Engineer: What is the target?

Analyst: A BTB domain-containing protein from the fungus Suillus subaureus, possibly just one domain of it. The site is a largely hydrophobic helical surface, bordered by loops and the chain's tail. Every structure and binding effect here is inferred by computation, not observed.

Engineer: The target sequence is MSKATRHSVYYFHTSSHILQQVENILYKLCSLILSSASNVFHDMFAATQNSGQMELDSMSDDKPIHLKGISQDAFELFLELTFGRMHAGSYTLNELTKFLHFCNMYQCCYA

The starting design, a 77-residue minibinder with two helices, is HLSEKERMKIVNQLPYRRALPLFKRLVEEKKQELKEAIENGSSKEYIEKVRKELKQSKQLKEDFIKLSKELAKLNNQ

Predicted complex (target, then binder):
């Protein structure tokens, strides 16, 4: 039985951080940072805070929030931009197309 | 201590400032690739592929700009 693998960088061992899974990779990230960069994450985590139980479920590797319909590389580019970890390299047409799809789906507020 | 609204405004602007250059760079790279392909006498098939990719990269940049403006309007209401 395969288990999702913790991301080597975007898995922070802070008890209040929320677990997300994209494809087979687990991320553990500050919900406030994600909420501030995306209207969809903002609404999602606001509902979780009100319930309390969803917050507890999202605190273990066995019960992550599954982010479906997006690619790992698009999600990681979103994280790089949000955390200010810009790479010096170029991105391909395919990678930026997937990134735009992610931004549209998650309403990434790039005003 | 910043309010949630004030924090959202600041963070929402940072990703656009960091993301737009990536789209602009792709367009410029495809322009340069096309120029070099023509100067080097590359195949007609390759030149047309690069022309298509340049057109797609320009459209992608415009789509990103449009989405960003639409989301900025929603967040400022």
């Amino acid at each position: 039985m395969s288990k999702a693998t913790r991301h080597s960088v975007y898995y922070f061992h802070t008890s209040s951080h929320i677990l997300q899974q994209v494809e087979n990779i687990l991320y553990k990230l500050c919900s406030l940072i994600l909420s501030s960069a995306s209207n969809v994450f903002h609404d999602m985590f606001a509902a979780t805070q009100n319930s309390g139980q969803m917050e507890l479920d999202s605190m273990s590797d066995d019960k992550p929030i599954h982010l479906k319909g997006i690619s790992q590389d698009a999600f990681e580019l979103f994280l790089e931009l949000t955390f200010g970890r810009m790479h010096a390299g170029s991105y391909t047409l395919n990678e930026l197309t997937k990134f735009l799809h992610f931004c549209n789906m998650y309403q990434c507020c790039y005003a | 201590h910043l309010s949630e609204k004030e924090r959202m405004k600041i963070v929402n602007q940072l990703p656009y400032r960091r993301a737009l250059p990536l789209f602009k760079r792709l367009v410029e790279e495809k322009k340069q690739e096309l120029k070099e392909a023509i100067e080097n006498g590359s195949s007609k098939e390759y030149i047309e592929k690069v022309r298509k990719e340049l057109k797609q990269s320009k459209q992608l940049k415009e789509d990103f700009i449009k989405l960003s403006k639409e989301l900025a309007k929603l967040n400022n209401q």

That is our baseline. Binder Leu60, in the second helix, lies against target Leu96, Thr97 and Leu100. Is the Leu60Glu mutant predicted to bind more strongly?

Analyst: No, it appears to bind far more weakly, and no reliable complex emerges. Burying a carboxylate between leucines probably costs too much in lost hydration.

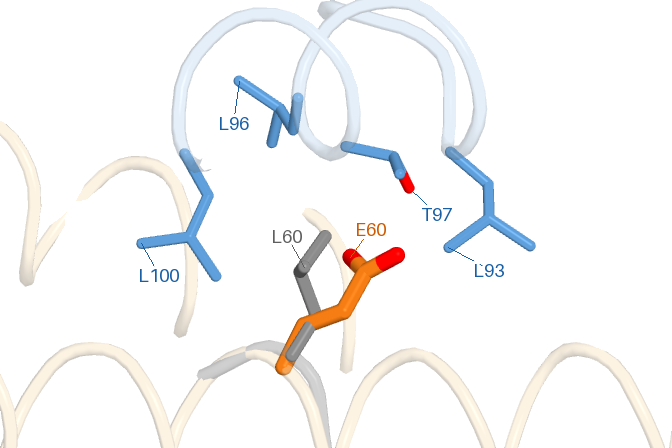
Leu60Glu overlaid on the earlier pose by target Leu96, Thr97 and Leu100, with the old side chain gray, the new orange and target residues blue. In every panel, a dashed line is a polar contact in that particular model; only those that persist from model to model count as bonds in the text.

Engineer: Further along, binder Leu67 meets target Cys103 and Asn104. Explain briefly how Leu67Ala changes binding.

Analyst: It sharply erodes predicted binding, leaving the placement uncertain. Alanine reaches less far, and this particular baseline may be unable to spare the packing.

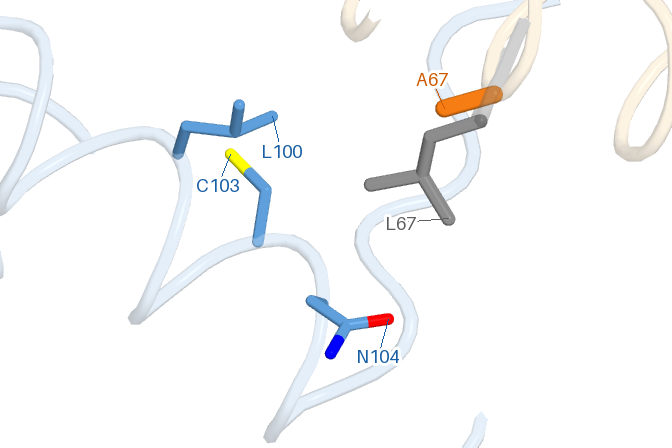
Leu67Ala overlaid on the earlier pose near target Leu100, Cys103 and Asn104.

Engineer: Binder Glu53, also in the second helix, touches target Leu93. What's the verdict on Glu53Trp?

Analyst: Unfavourable, with much weaker predicted binding and no trustworthy pose. The bulky ring may not fit, or the lost charge may matter.

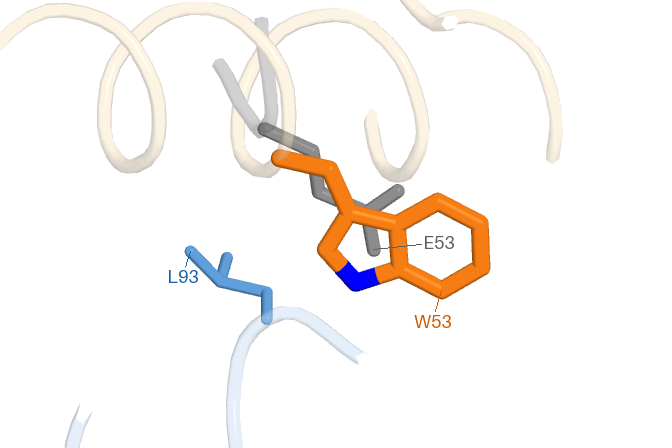
Glu53Trp overlaid on the earlier pose beside target Leu93.

Engineer: In the first helix, binder Leu2 has no lasting target contact, while Arg25 hydrogen-bonds to the backbone of target Ala88 and Gly89. For Leu2Glu with Arg25Lys, which way does binding move?

Analyst: Upward: predicted binding improves, and this becomes the baseline. Glu2 makes no lasting contact either, and Lys25 keeps only the Ala88 bond. Glutamate may suit an exposed helix start, but the contacts don't explain the gain, and neither mutation can be credited alone.

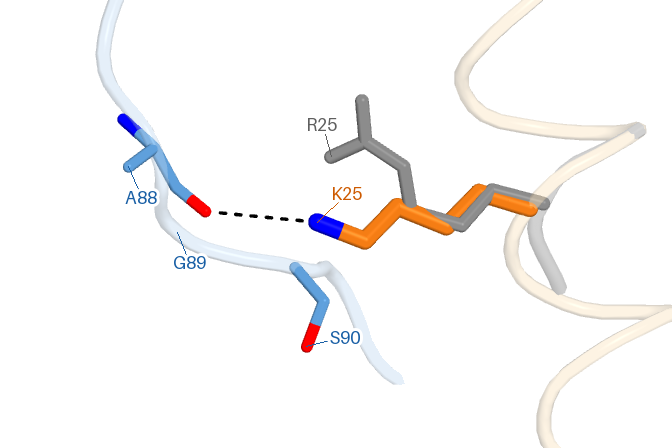
Arg25Lys beside target Ala88, Gly89 and Ser90.

Engineer: Binder Gln13, in the first helix, rests against target Tyr110. Is Gln13Asp predicted to bind more strongly?

Analyst: No, it appears comparable, so the baseline stays. Asp13 loses the contact and the binder shifts. Its Ala19 reaches Tyr110 and Leu71 meets target Cys108, while Arg18 leaves target Leu81. These exchanges may cancel out.

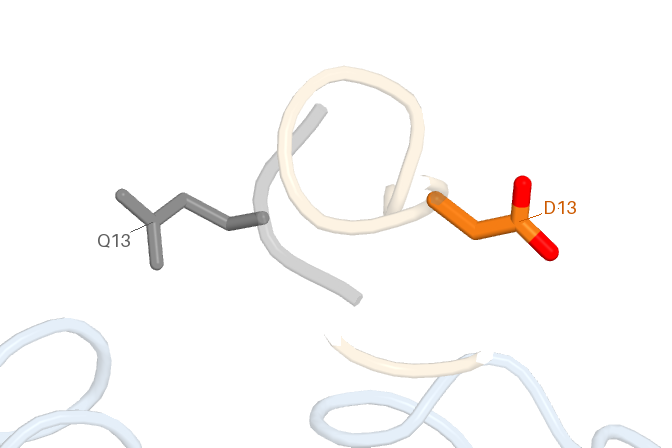
Gln13Asp with the old binder overlaid on the new pose and no target residue close enough to draw.

Engineer: Binder Gln32, late in the first helix, has no persistent target contact. How does Gln32Glu change binding?

Analyst: It leaves predicted binding about as is, and isn't kept. Glu32 also stays clear, presumably with its charge in water. Binder Leu71 merely trades target Cys109 for Cys108.

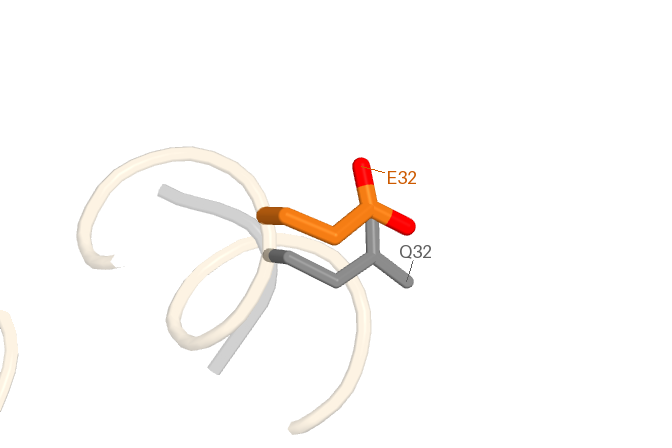
Gln32Glu, with no target residue close enough to draw.

Engineer: Binder Arg18 lies against target Leu81, and Leu67 against target Leu100, Cys103 and Asn104. What's the verdict on Arg18Ser with Leu67Met?

Analyst: Neutral. Predicted binding is essentially unchanged, and the baseline stands. Methionine, similarly hydrophobic, keeps leucine's partners. The pose shifts: Ser18 and the backbone of binder Ala19 hydrogen-bond to target Tyr110's backbone, perhaps offsetting binder Tyr16's lost contact with that residue.

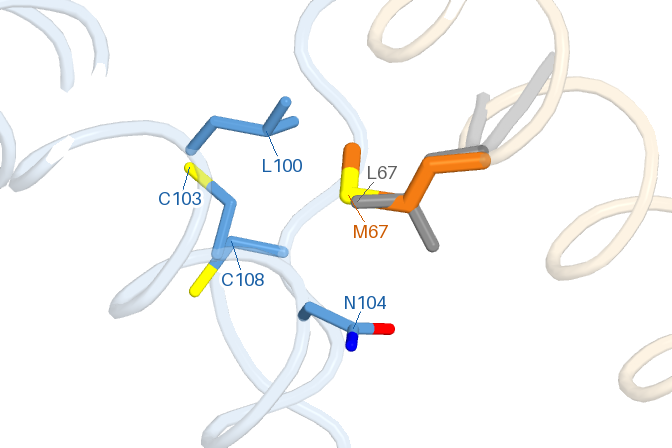
Leu67Met among target Leu100, Cys103, Asn104 and Cys108.

Engineer: Binder Phe23, in the first helix, sits against target Leu96 and Phe99, while Asp63, in the second, grazes target Leu100. Which direction for Phe23Gln with Asp63Glu?

Analyst: Steeply downward: predicted binding deteriorates, with no dependable pose. Replacing an aromatic ring with a polar amide on a hydrophobic patch is the likelier cause, though the mutations aren't separated.

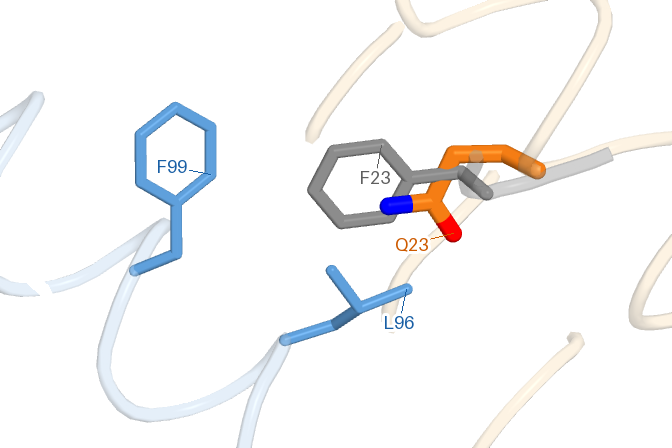
Phe23Gln overlaid on the earlier pose by target Leu96 and Phe99.

Engineer: Back to binder Leu60, against target Leu96, Thr97 and Leu100. Is Leu60Phe predicted to bind more strongly?

Analyst: No, it appears far weaker, without a convincing pose. Since both glutamate and phenylalanine fare badly, this spot probably needs leucine's shape as well as its hydrophobicity.

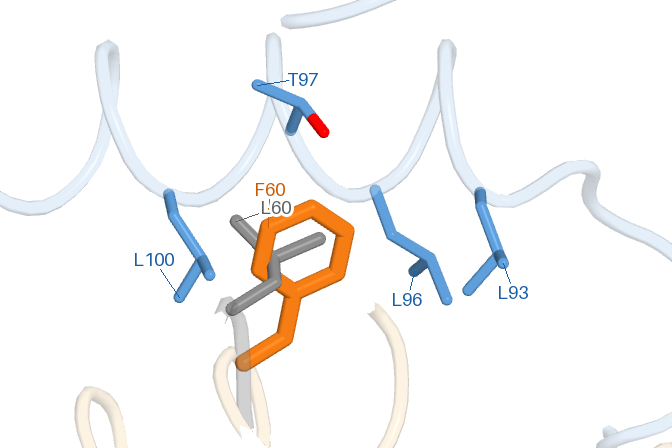
Leu60Phe beside target Leu93, Leu96, Thr97 and Leu100.

Engineer: Binder Ala19, in the first helix, contacts target Phe99, and Glu53 just brushes target Leu93. What do Ala19Ser and Glu53Lys together do to binding?

Analyst: They badly erode predicted binding, and the docking becomes uncertain. A hydroxyl may be unwelcome beside Phe99, or the charge reversal may disturb the lysine-rich binder. Either could be responsible.

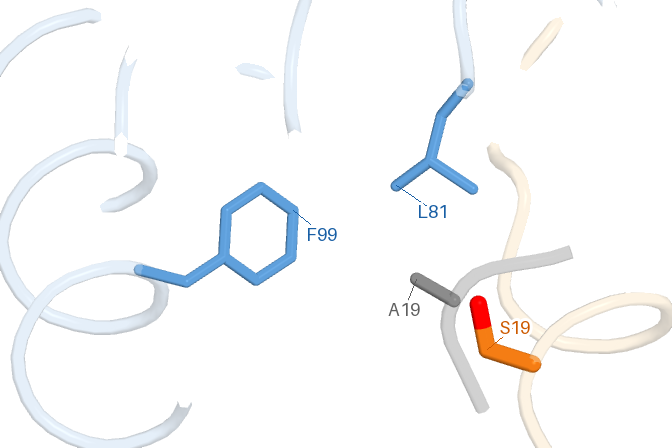
Ala19Ser overlaid on the earlier pose near target Leu81 and Phe99.

Engineer: Binder Lys25 hydrogen-bonds to target Ala88's backbone, and Ser57, in the second helix, skims target Leu93. What's the verdict on Lys25Arg with Ser57Arg?

Analyst: Unfavourable, with far weaker predicted binding and no credible pose. The starting design accommodates Arg25, so suspicion falls on a long, charged Arg57 crowding Leu93, though that remains an inference.

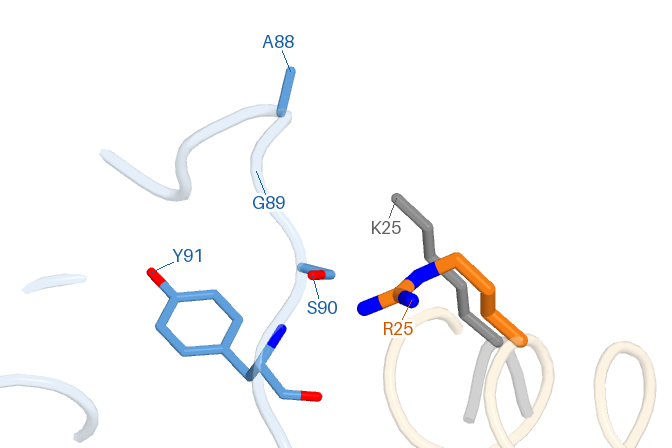
Lys25Arg beside target Ala88, Gly89, Ser90 and Tyr91.

Engineer: Binder Pro15, within the first helix, touches target Tyr110. For Pro15Leu, which way does binding go?

Analyst: Strongly upward: predicted binding improves, giving a new baseline. Leu15 nestles among target Ala37, Leu81, Thr82 and Cys109. It probably fills a hydrophobic hollow, and it restores the backbone NH that proline lacks, which may steady the helix. Binder Arg7 gains a hydrogen bond to target Ser36, and Met8 reaches target Asn39. That apparently outweighs losses around the target's tail and binder Asn75's bond to Asn39.

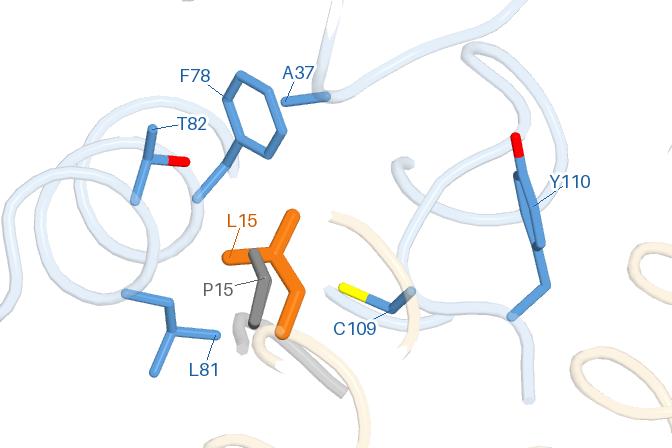
Pro15Leu among target Ala37, Phe78, Leu81, Thr82, Cys109 and Tyr110.

Engineer: In this baseline, binder Ala19 still contacts target Phe99. Is Ala19Phe predicted to bind more strongly?

Analyst: No, it appears to bind more weakly. The ring adds target Leu77, Leu81 and Cys109, but binder Asn12, Gln13 and Tyr16 lose contacts with the target's tail. Extra bulk may push that segment away.

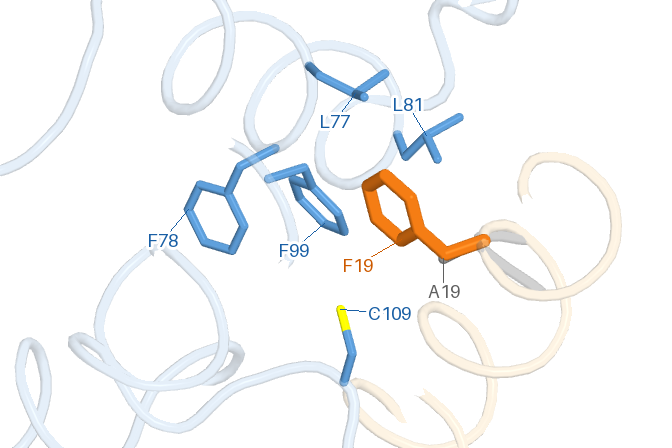
Ala19Phe among target Leu77, Phe78, Leu81, Phe99 and Cys109.

Engineer: Take that same alanine against target Phe99. How does Ala19Leu change binding?

Analyst: It severely erodes predicted binding. Leu19 touches target Leu81, Phe99 and Tyr110, but binder Arg7 loses target Ser36 and Met8 loses target Asn39. The position seems to favor a small residue, though size alone can't explain leucine faring worse than phenylalanine.

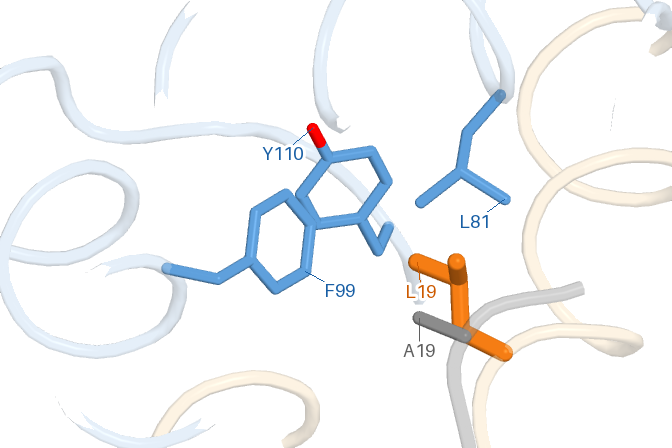
Ala19Leu beside target Leu81, Phe99 and Tyr110.

Engineer: Binder Asn75, near the second helix's end, leans on and hydrogen-bonds to target Tyr110. What's the verdict on Asn75Leu?

Analyst: Neutral. Predicted binding hardly changes, so it isn't adopted. Leu75 gives up the bond but touches Tyr110 and target Asn39. Binder Asn76 also reaches Tyr110, while Asn12 leaves target Cys108. Packing may substitute for the hydrogen bond.

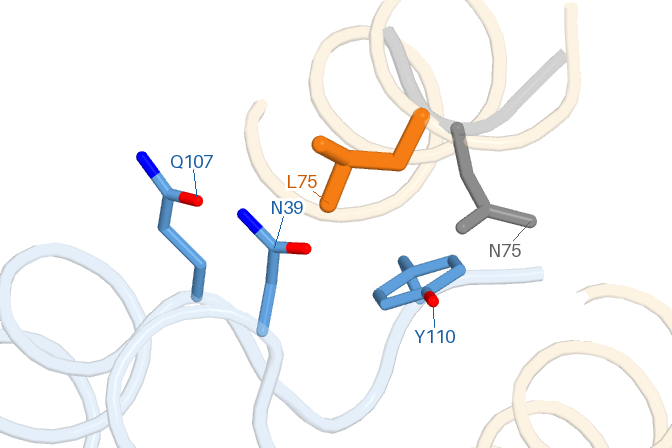
Asn75Leu near target Asn39, Gln107 and Tyr110.

Engineer: Binder Lys25 bonds to target Ala88's backbone and touches Ser90, while Leu67 meets target Leu100, Cys103 and Asn104. Which direction for Lys25Arg with Leu67Ala?

Analyst: No real change in predicted binding, and the baseline holds. Arg25 keeps lysine's contacts, Ala67 only grazes Leu100 and Asn104, and binder Asn75 regains its bond to target Asn39. Leu67Ala is very costly in the starting design, so its effect depends on context. Perhaps Leu15 now anchors the binder well enough to absorb the loss.

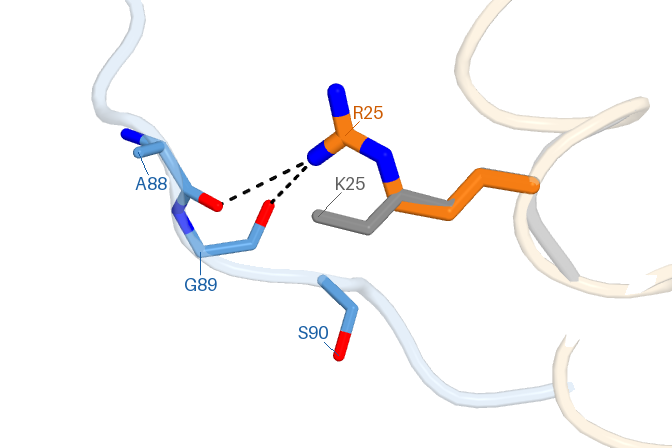
Lys25Arg near target Ala88, Gly89 and Ser90.

Engineer: In the first helix, binder Leu22 contacts target Leu77, Met86, Tyr91 and Leu96, and Leu26 contacts target Thr92, Leu93 and Leu96. Is Leu22Met with Leu26Met predicted to bind more strongly?

Analyst: No, it appears comparable, and the leucines stay. Met22 trades Met86 for target Leu81 and Phe99, Met26 lets go of Thr92, and binder Arg18 picks up Met86. Flexible, nonpolar methionines probably cover this patch about equally well.

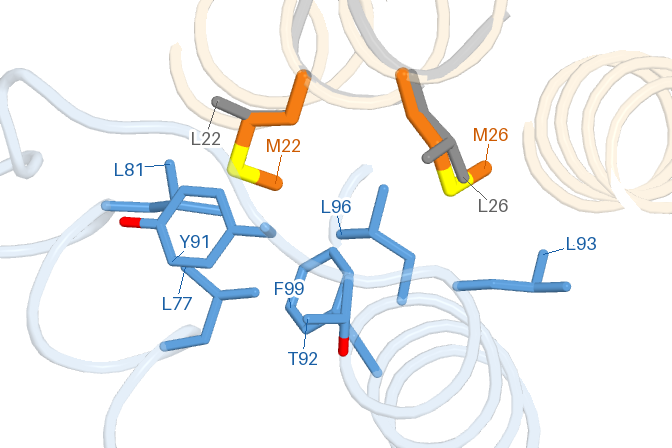
Leu22Met and Leu26Met among target Leu77, Leu81, Tyr91, Leu93, Leu96 and Phe99.

Engineer: Binder Leu71, in the second helix, rests against target Gln107 and Tyr110. How does Leu71Asn change binding?

Analyst: It leaves predicted binding roughly as is, and isn't carried forward. Asn71 keeps both neighbors and hydrogen-bonds to the backbone of target Cys103 and Cys108, while the first helix's contacts with the tail rearrange. The new bonds may just repay the cost of stripping water from an amide.

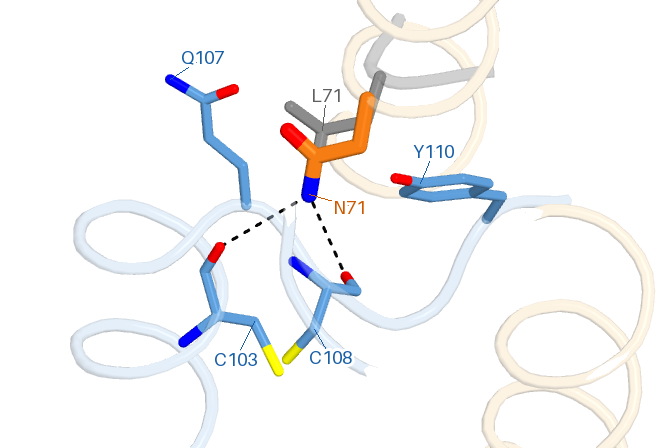
Leu71Asn among target Cys103, Gln107, Cys108 and Tyr110.

Engineer: Which design is best overall?

Analyst: The one carrying Leu2Glu, Pro15Leu and Arg25Lys, predicted to bind far better than the start, with a confidently modelled interface. Its sequence is HESEKERMKIVNQLLYRRALPLFKKLVEEKKQELKEAIENGSSKEYIEKVRKELKQSKQLKEDFIKLSKELAKLNNQ

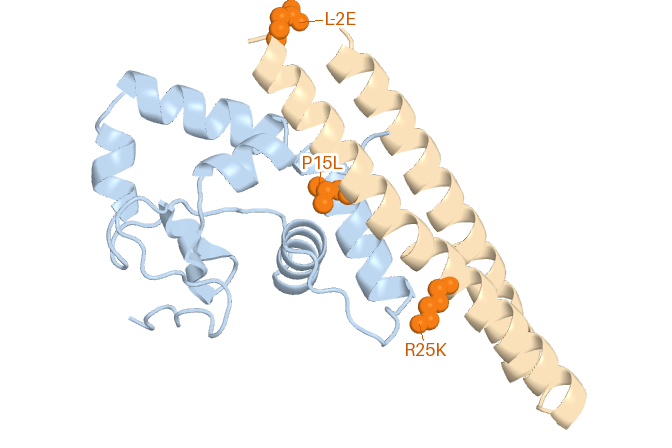
The whole final complex, with the target pale blue, the binder pale orange and side chains that differ from the start as orange spheres.

Engineer: So what does this target want from a binder?

Analyst: The predictions favor well-fitted hydrophobic side chains: binder Leu15 by target Ala37, Leu81 and Thr82, Leu60 against target Leu96 and Leu100, and probably Phe23 against target Phe99. Binder position 19 does best with alanine, while 22 and 26 accept leucines or methionines. Leucine is the safer choice at 67, although its importance varies with context.

Around that core, the models place polar binder residues: Arg7 bonding to target Ser36, Lys25 to target Ala88's backbone, and Glu29 to target Ser90. Binder positions 13, 32, 71 and 75 tolerate the changes tried.

The predictions disfavor proline at binder position 15, bulk at 19, glutamate or phenylalanine at 60, and tryptophan at 53. Less certainly, they warn against polar residues at 19 and 23, and positive charges at 53 and 57. Extra contacts seem to help only when the rest of the interface can accommodate them.